Student: How does a nanobody grip a site made mostly of β-strands, where greasy side chains alternate with small or polar ones and lysines sit nearby? The target is uL18, a protein of the bacterial large ribosomal subunit.

Target sequence: MNHKTRKLSRKIRVSSKVKSVARRPRLHVVRSNKHVYVQIIGGGGKIIASACDVGLKGTKTQKALEVGKIIAGKALKQKVDRIAFDRGAYKFHGRVKAIASGARDAGLQF

Starting nanobody: QVQLVETGGGLVQPGGSLRLSCTASGFISNILIMTWYRQAPGKQRELVAVIFAVDGDTNYTDSVRGRFTISRDNTKNMVYLQMNSLKPEDTAVYYCNVDDTPSWGQGTQVTVSS

The predicted pose of the binder on its target:
Amino acid sequence: MNHKTRKLSRKIRVSSKVKSVARRPRLHVVRSNKHVYVQIIGGGGKIIASACDVGLKGTKTQKALEVGKIIAGKALKQKVDRIAFDRGAYKFHGRVKAIASGARDAGLQF
Amino acid sequence: QVQLVETGGGLVQPGGSLRLSCTASGFISNILIMTWYRQAPGKQRELVAVIFAVDGDTNYTDSVRGRFTISRDNTKNMVYLQMNSLKPEDTAVYYCNVDDTPSWGQGTQVTVSS
Repeated sequence: MNHKTRKLSRKIRVSSKVKSVARRPRLHVVRSNKHVYVQIIGGGGKIIASACDVGLKGTKTQKALEVGKIIAGKALKQKVDRIAFDRGAYKFHGRVKAIASGARDAGLQF
Repeated sequence: QVQLVETGGGLVQPGGSLRLSCTASGFISNILIMTWYRQAPGKQRELVAVIFAVDGDTNYTDSVRGRFTISRDNTKNMVYLQMNSLKPEDTAVYYCNVDDTPSWGQGTQVTVSS
């Protein structure tokens, strides 16, 4: 058996699997005690869209809902309508849940 | 651990300008967001500006929009805050941060005389 051929085949399989998973963009949430930031990350770590609640009005939950709608609008303009929601290390509560709701309300599927 | 060092603060008259710099060092791979915060005496630390590292998109709190500009050097893990048309209300210690890490630098004092 050719060692170089097996290693190359293994590389191809891993690369193909990573590209397949990475083709579905991720809506990644990063937040602090007072603010929330979101990015849609596509294949190879490419940022497709970003949004945050800085400058928005309302309660923390209302701002998070609006951030969800904003990021969804940006994604749809780039013809991205299906994403994987990635809350990161944060609990799925309050603001994070509101982001997901806003994104779905504006047309993202996940 | 991320280490943050802020420089560029000082004493300036109203209407003046300052440019703050922040160097991030240590373990800093995959930075997504760089931010500036400020803390005035007796107040809580507040977010001032944010830049998303990969696409360069930015946002600002209302009180500084149009006067402050956040930017970064993609090659050196540096972030800047250009502050124009400074007001006494901008007096504070300014801190940078990356990915909202709980680690903070010492900050840099900005004082705008009334």

Tutor: It has to suit both shape and polarity, which we can explore mutant by mutant, comparing each with the best design so far, the template. Every structure and effect here is an unverified computed prediction, not a measurement. Numbering runs sequentially along each chain, without an antibody scheme.

Student: The starting binder has no reliable placement, so Ile33 in CDR1 and Asp57 in CDR2 have no known partners. Does I33K+D57Y raise binding?

Tutor: It doesn't; predicted binding falls. The mutant cannot be placed reliably either, so contacts offer no explanation, and neither mutation can be blamed alone.

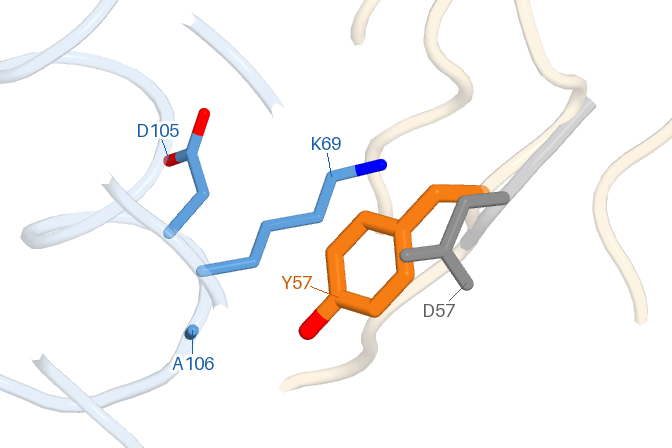
D57Y near target Lys69, Asp105 and Ala106, with the old binder laid onto the new pose, the old side chain gray, the new one orange and target residues blue. These views use one predicted model apiece and draw its polar contacts as dashes; the description keeps to bonds found in a majority of the models.

Student: Binder Thr58 in CDR2 and Asp100 in CDR3 also lack known partners. What is the impact of T58A+D100R?

Tutor: Predicted binding strength increases greatly, and this becomes the template. Arg100 lies against target Tyr37, while Ala58 makes no lasting contact. Arginine suits an aromatic neighbor, and losing an acid may matter too, but this pair alone cannot divide the credit.

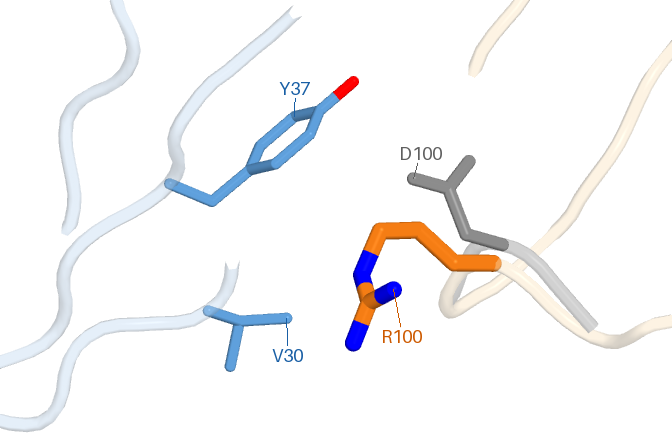
D100R beside target Val30 and Tyr37, with the old binder laid onto the new pose.

Student: In this template, binder Asp57 forms a salt bridge with target Lys74. Good or bad for binding: D57N?

Tutor: Very bad, by prediction. Asn57 hydrogen-bonds to the backbone of target Ser50, and binder Asp55 gains a bond to that serine too, but binder Val54 leaves target Ala49. Asparagine keeps the size without the charge, so the salt bridge seems worth more than these replacements.

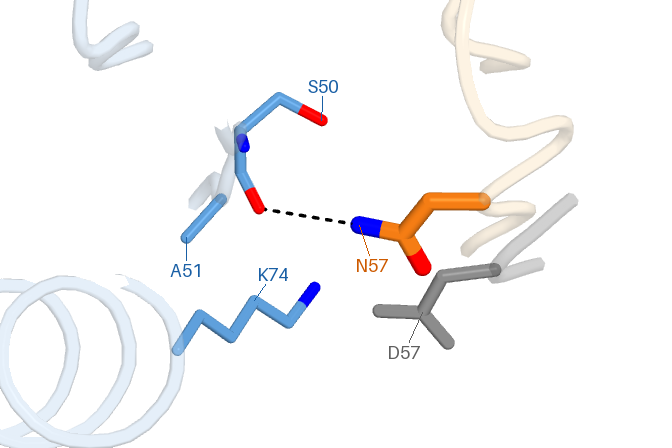
D57N with target Ser50, Ala51 and Lys74.

Student: Binder Ile33 only grazes target Tyr37 and Gln39. Will the target be bound less tightly after I33M?

Tutor: No, more tightly in the model, and the mutation is kept. Met33 settles against Tyr37, and binder Leu32 gains target Gln39, although binder Val50 loses target Val54. A flexible, unbranched chain probably reaches the ring better than isoleucine.

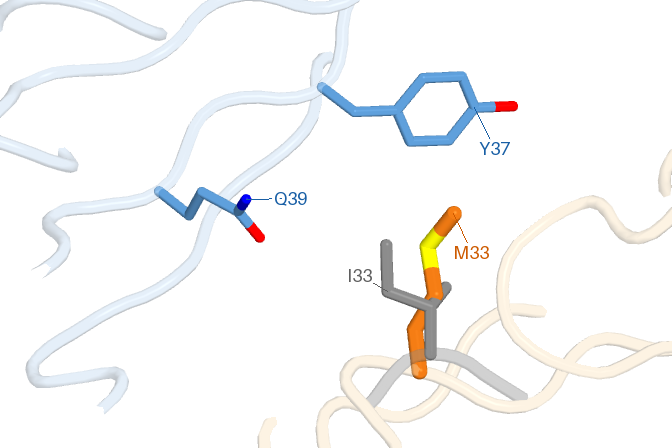
I33M with target Tyr37 and Gln39.

Student: Next door, binder Leu32 rests on target Gln39 and Ile47. Does L32F raise binding?

Tutor: It doesn't; predicted binding is about flat, so leucine stays. Phe32 spreads across target Tyr37, Val38, Gln39, Ile47 and Ser50, and binder Asn30 bonds to the backbone of target Gly45. Touching more residues apparently brings no net benefit here.

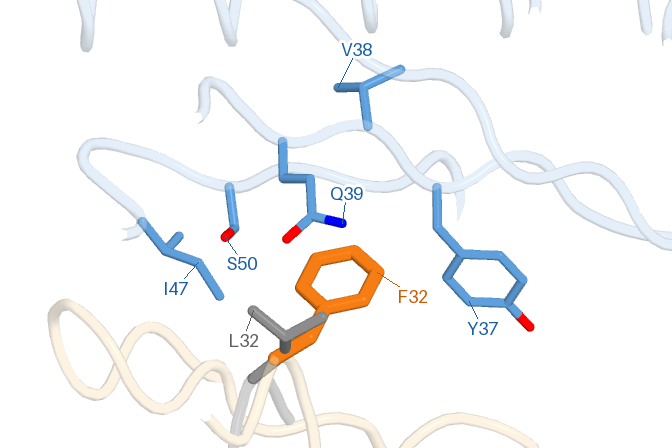
L32F among target Tyr37, Val38, Gln39, Ile47 and Ser50.

Student: Return to binder Asp57, paired with target Lys74. What does D57Y do on its own?

Tutor: Predicted binding strength decreases sharply, and the binder no longer docks convincingly. Both a small neutral amide and a large ring fare badly here, which points to the negative charge.

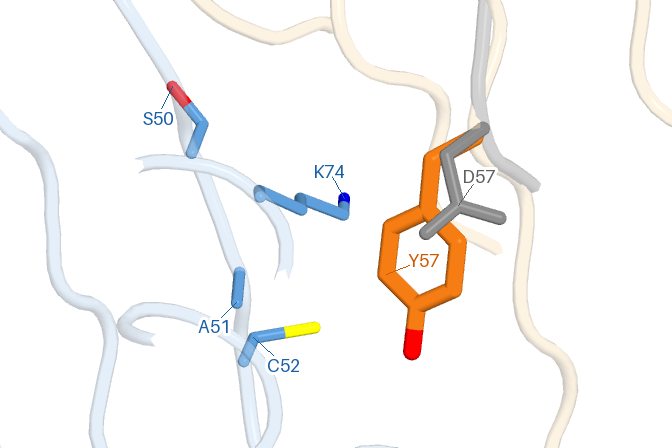
D57Y near target Ser50, Ala51, Cys52 and Lys74, with the mutant laid onto the template's pose.

Student: Binder Arg100 leans on target Tyr37. Good or bad: R100V?

Tutor: Very bad for expected binding. Val100 holds no steady contact, and a new hydrogen bond from binder Asn59 to the backbone of target Val54 does not compensate. Valine is probably too short to reach the ring.

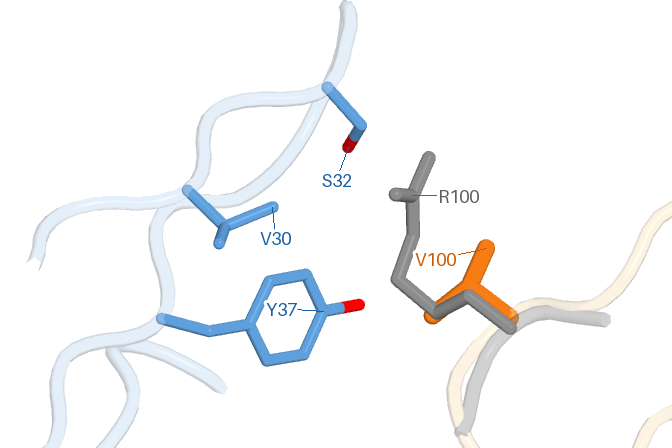
R100V with target Val30, Ser32 and Tyr37.

Student: Binder Met33 touches that same tyrosine. Will binding be less tight after M33Y?

Tutor: Yes, less tight as modelled. Tyr33 still meets target Tyr37, while binder Val50 regains target Val54 and binder Asn59 bonds to its backbone. Those contacts don't explain the drop; perhaps a rigid ring adapts less well than methionine.

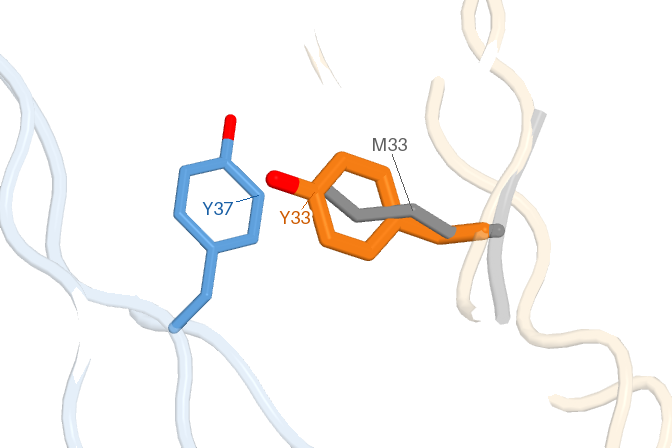
M33Y beside target Tyr37.

Student: In CDR2, binder Phe52 covers target Ser50, Ala51 and Cys52. Does F52Y raise binding?

Tutor: It doesn't; it lowers predicted binding greatly, and the placement becomes uncertain. Only a hydroxyl is added, which suggests that the ring's tip has no spare room or no partner for a polar group.

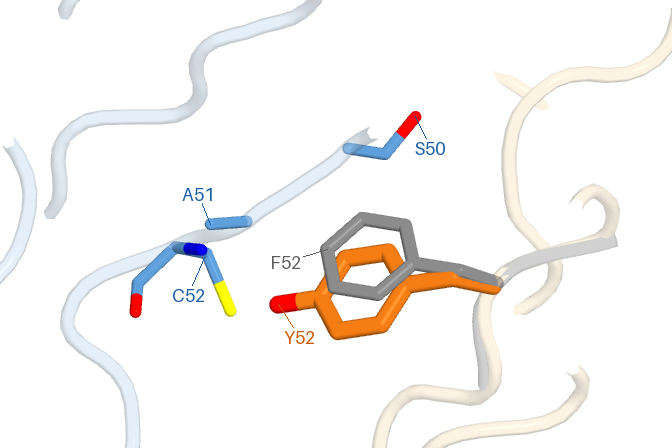
F52Y over target Ser50, Ala51 and Cys52, with the mutant laid onto the template's pose.

Student: What is the impact of R100N, replacing the binder's arginine at target Tyr37 with an amide?

Tutor: Computed binding strength decreases steeply. Asn100 finds no stable partner, and binder Leu32 loses target Gln39. With valine and asparagine both falling short, simply removing the original acid seems insufficient. Arginine's reach or its cationic head probably matters.

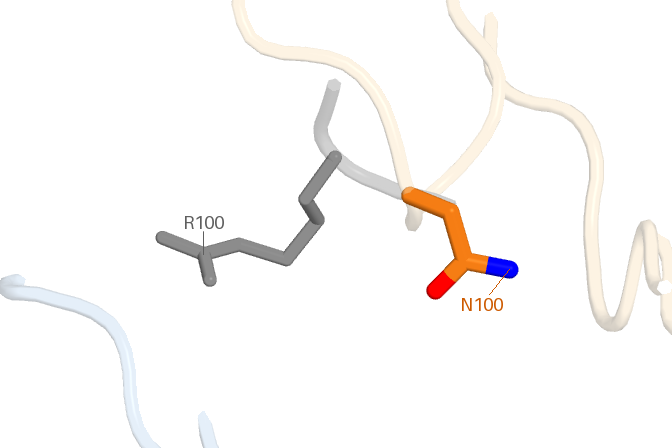
R100N, with the old binder laid onto the new pose and no target residue close enough to draw.

Student: Back to binder Phe52, on the target strand from Ser50 to Cys52. Good or bad: F52T?

Tutor: Very bad in the prediction, with no dependable binding arrangement left. Threonine probably cannot cover the surface that the phenyl ring does.

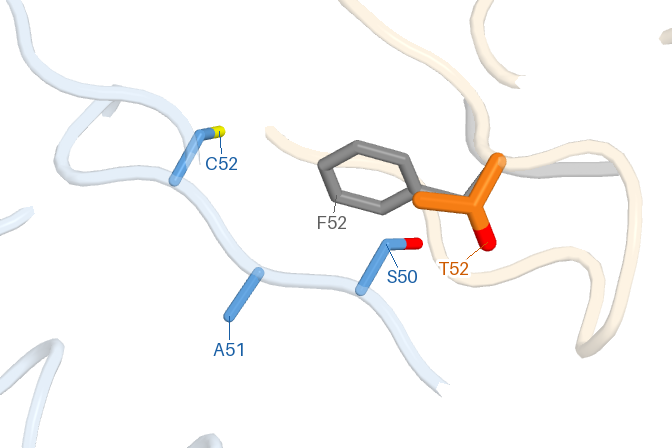
F52T with target Ser50, Ala51 and Cys52.

Student: Binder Asn30 in CDR1 has no consistent partner. Will binding be less tight after N30R?

Tutor: No, about equally tight by prediction, so the template stands. Arg30 bonds to the backbone of target Gly45. Binder Val50 gains target Val54, while binder Leu32 loses target Gln39. These changes may cancel, or a bond at the rim may add little.

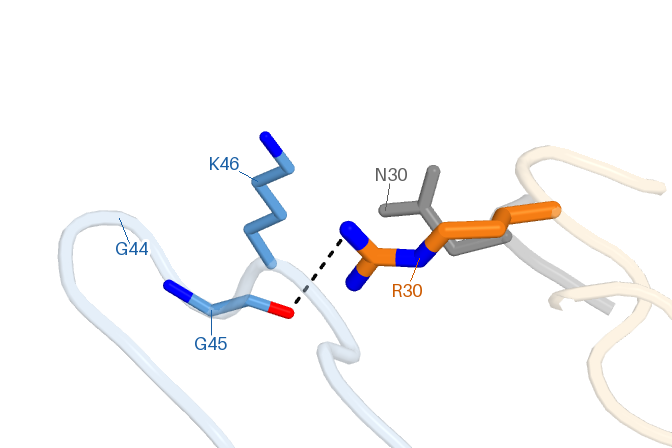
N30R near target Gly44, Gly45 and Lys46.

Student: Binder Asp55 in CDR2 also forms a salt bridge with target Lys74. Does D55Y raise binding?

Tutor: It doesn't; expected binding drops heavily and the docking becomes unreliable. The lysine seems to need both aspartates, though tyrosine's bulk could also be responsible.

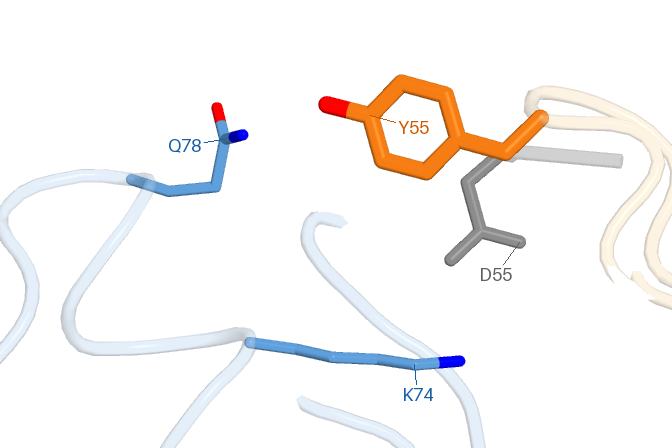
D55Y near target Lys74 and Gln78, with the mutant laid onto the template's pose.

Student: The binder's own Val54, in CDR2, sits against target Ile47 and Ala49. What is the impact of V54A?

Tutor: Predicted binding strength decreases. Ala54 only brushes target Ile47 and Ile48, although binder Asn59 bonds to the backbone of target Val54. Trimming the side chain probably leaves this hydrophobic patch underfilled.

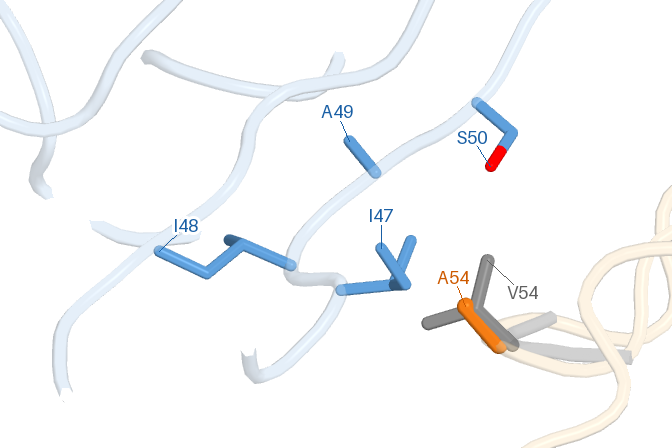
V54A with target Ile47, Ile48, Ala49 and Ser50.

Student: Good or bad: F52R, at the binder's ring over target Ser50, Ala51 and Cys52?

Tutor: Very bad, as computed, and no trustworthy complex emerges. A positive charge near target Lys74 may be unwelcome. But tyrosine and threonine fare badly too, so the common lesson seems to be a need for a fully nonpolar side chain of phenylalanine's shape.

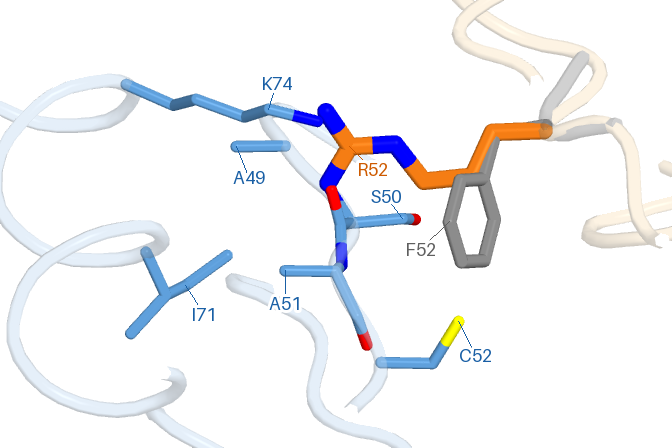
F52R near target Ala49, Ser50, Ala51, Cys52, Ile71 and Lys74, with the mutant laid onto the template's pose.

Student: Take binder Val54 again, against target Ile47 and Ala49. Will binding be less tight after V54M?

Tutor: Yes, much less tight in the model. Despite its length, Met54 only skims target Ile47 and Ile48. Binder Leu32 loses target Gln39, while binder Val50 and Asn59 gain contacts with target Val54. Since smaller and longer side chains both do worse, valine's compact, branched shape seems to fit.

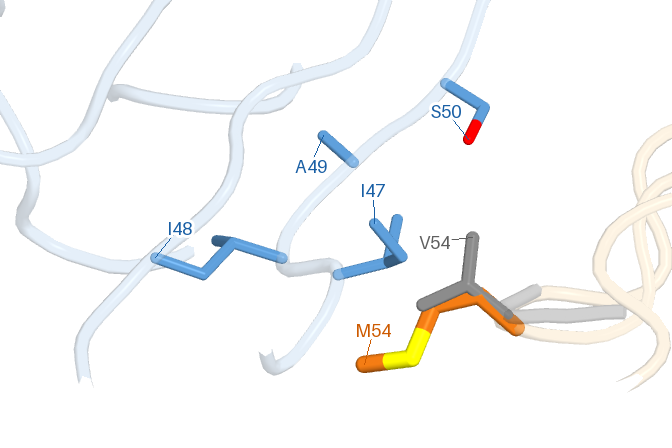
V54M with target Ile47, Ile48, Ala49 and Ser50.

Student: Binder Leu32 still touches target Gln39 and Ile47. Does L32N raise binding?

Tutor: It does, according to the prediction, and this becomes the template. Asn32 keeps the Ile47 contact and hydrogen-bonds to target Ser50, while binder Val50 regains target Val54. Phenylalanine also reaches the serine without benefit, so a polar partner for it is probably what helps.

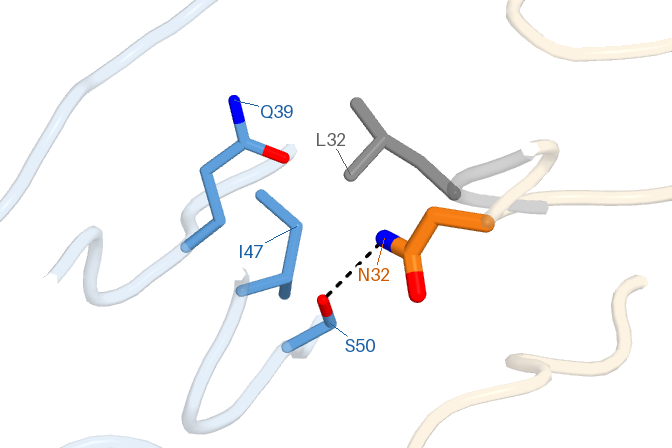
L32N with target Gln39, Ile47 and Ser50.

Student: Binder Val50 in CDR2 now contacts target Cys52 and Val54. What is the impact of V50L?

Tutor: Predicted binding strength is essentially unaffected, and valine stays. Leu50 keeps Cys52 and trades target Val54 for Tyr37, apparently an even exchange.

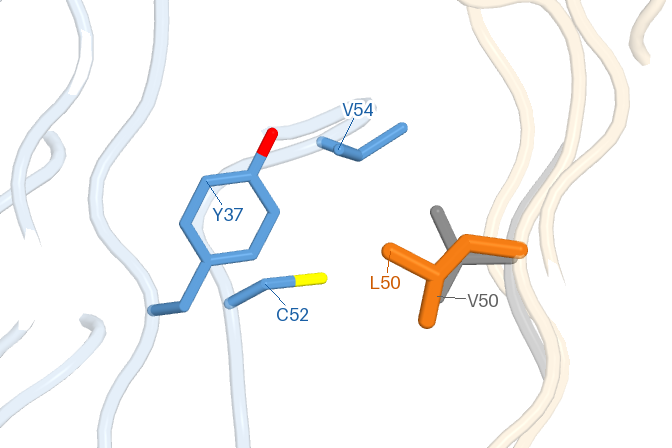
V50L with target Tyr37, Cys52 and Val54.

Student: Binder Asn59 in CDR2 also lies against target Cys52 and Val54. Good or bad: N59L?

Tutor: Very bad for predicted binding. The binder adopts a different pose, with Leu59 against target Val30, Arg31, Ser32, His35 and Tyr37. A greasier side chain may favor another patch, though the rearrangement obscures the cause.

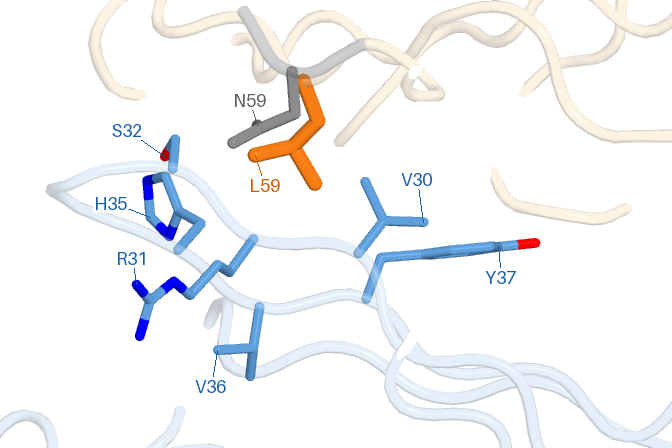
N59L near target Val30, Arg31, Ser32, His35, Val36 and Tyr37, with the old binder laid onto the new pose.

Student: Which design comes out best overall?

Tutor: The template carrying L32N+I33M+T58A+D100R. It is predicted to bind far better than the start, with a confidently modelled interface.

Final nanobody: QVQLVETGGGLVQPGGSLRLSCTASGFISNINMMTWYRQAPGKQRELVAVIFAVDGDANYTDSVRGRFTISRDNTKNMVYLQMNSLKPEDTAVYYCNVDRTPSWGQGTQVTVSS

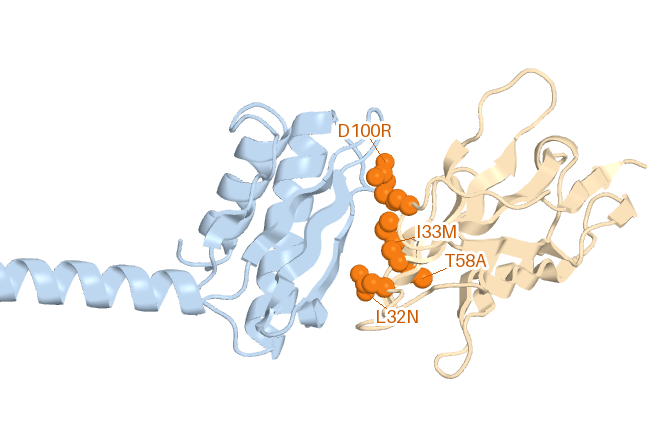
The final complex, with the target pale blue, the binder pale orange and side chains that differ from the start as orange spheres.

Student: So what does this target want from a binder?

Tutor: The predictions favor a closely fitted CDR2. Binder Phe52 covers target Ser50 through Cys52, binder Val54 fits target Ile47 through Ala49, and the acids Asp55 and Asp57 both pair with target Lys74. Target Tyr37 favors long, flexible partners, namely binder Met33 and Arg100, the latter also touching target Val30. At binder position 32, a small amide that can bond to target Ser50 is preferred.

Binder Val50 and Asn59 meet target Cys52 and Val54. From the framework, Leu47 contacts target His35 and Val54, and Arg65 bonds to the backbone of target Gly55, though neither framework position is varied here. Binder positions 30 and 50 tolerate the substitutions tried.

The predictions argue against removing either acid, replacing Phe52 with anything polar, resizing the binder's Val54, shortening Arg100, or putting tyrosine at position 33 or leucine at 59. They favor matching shape and charge at each position over simply adding contacts.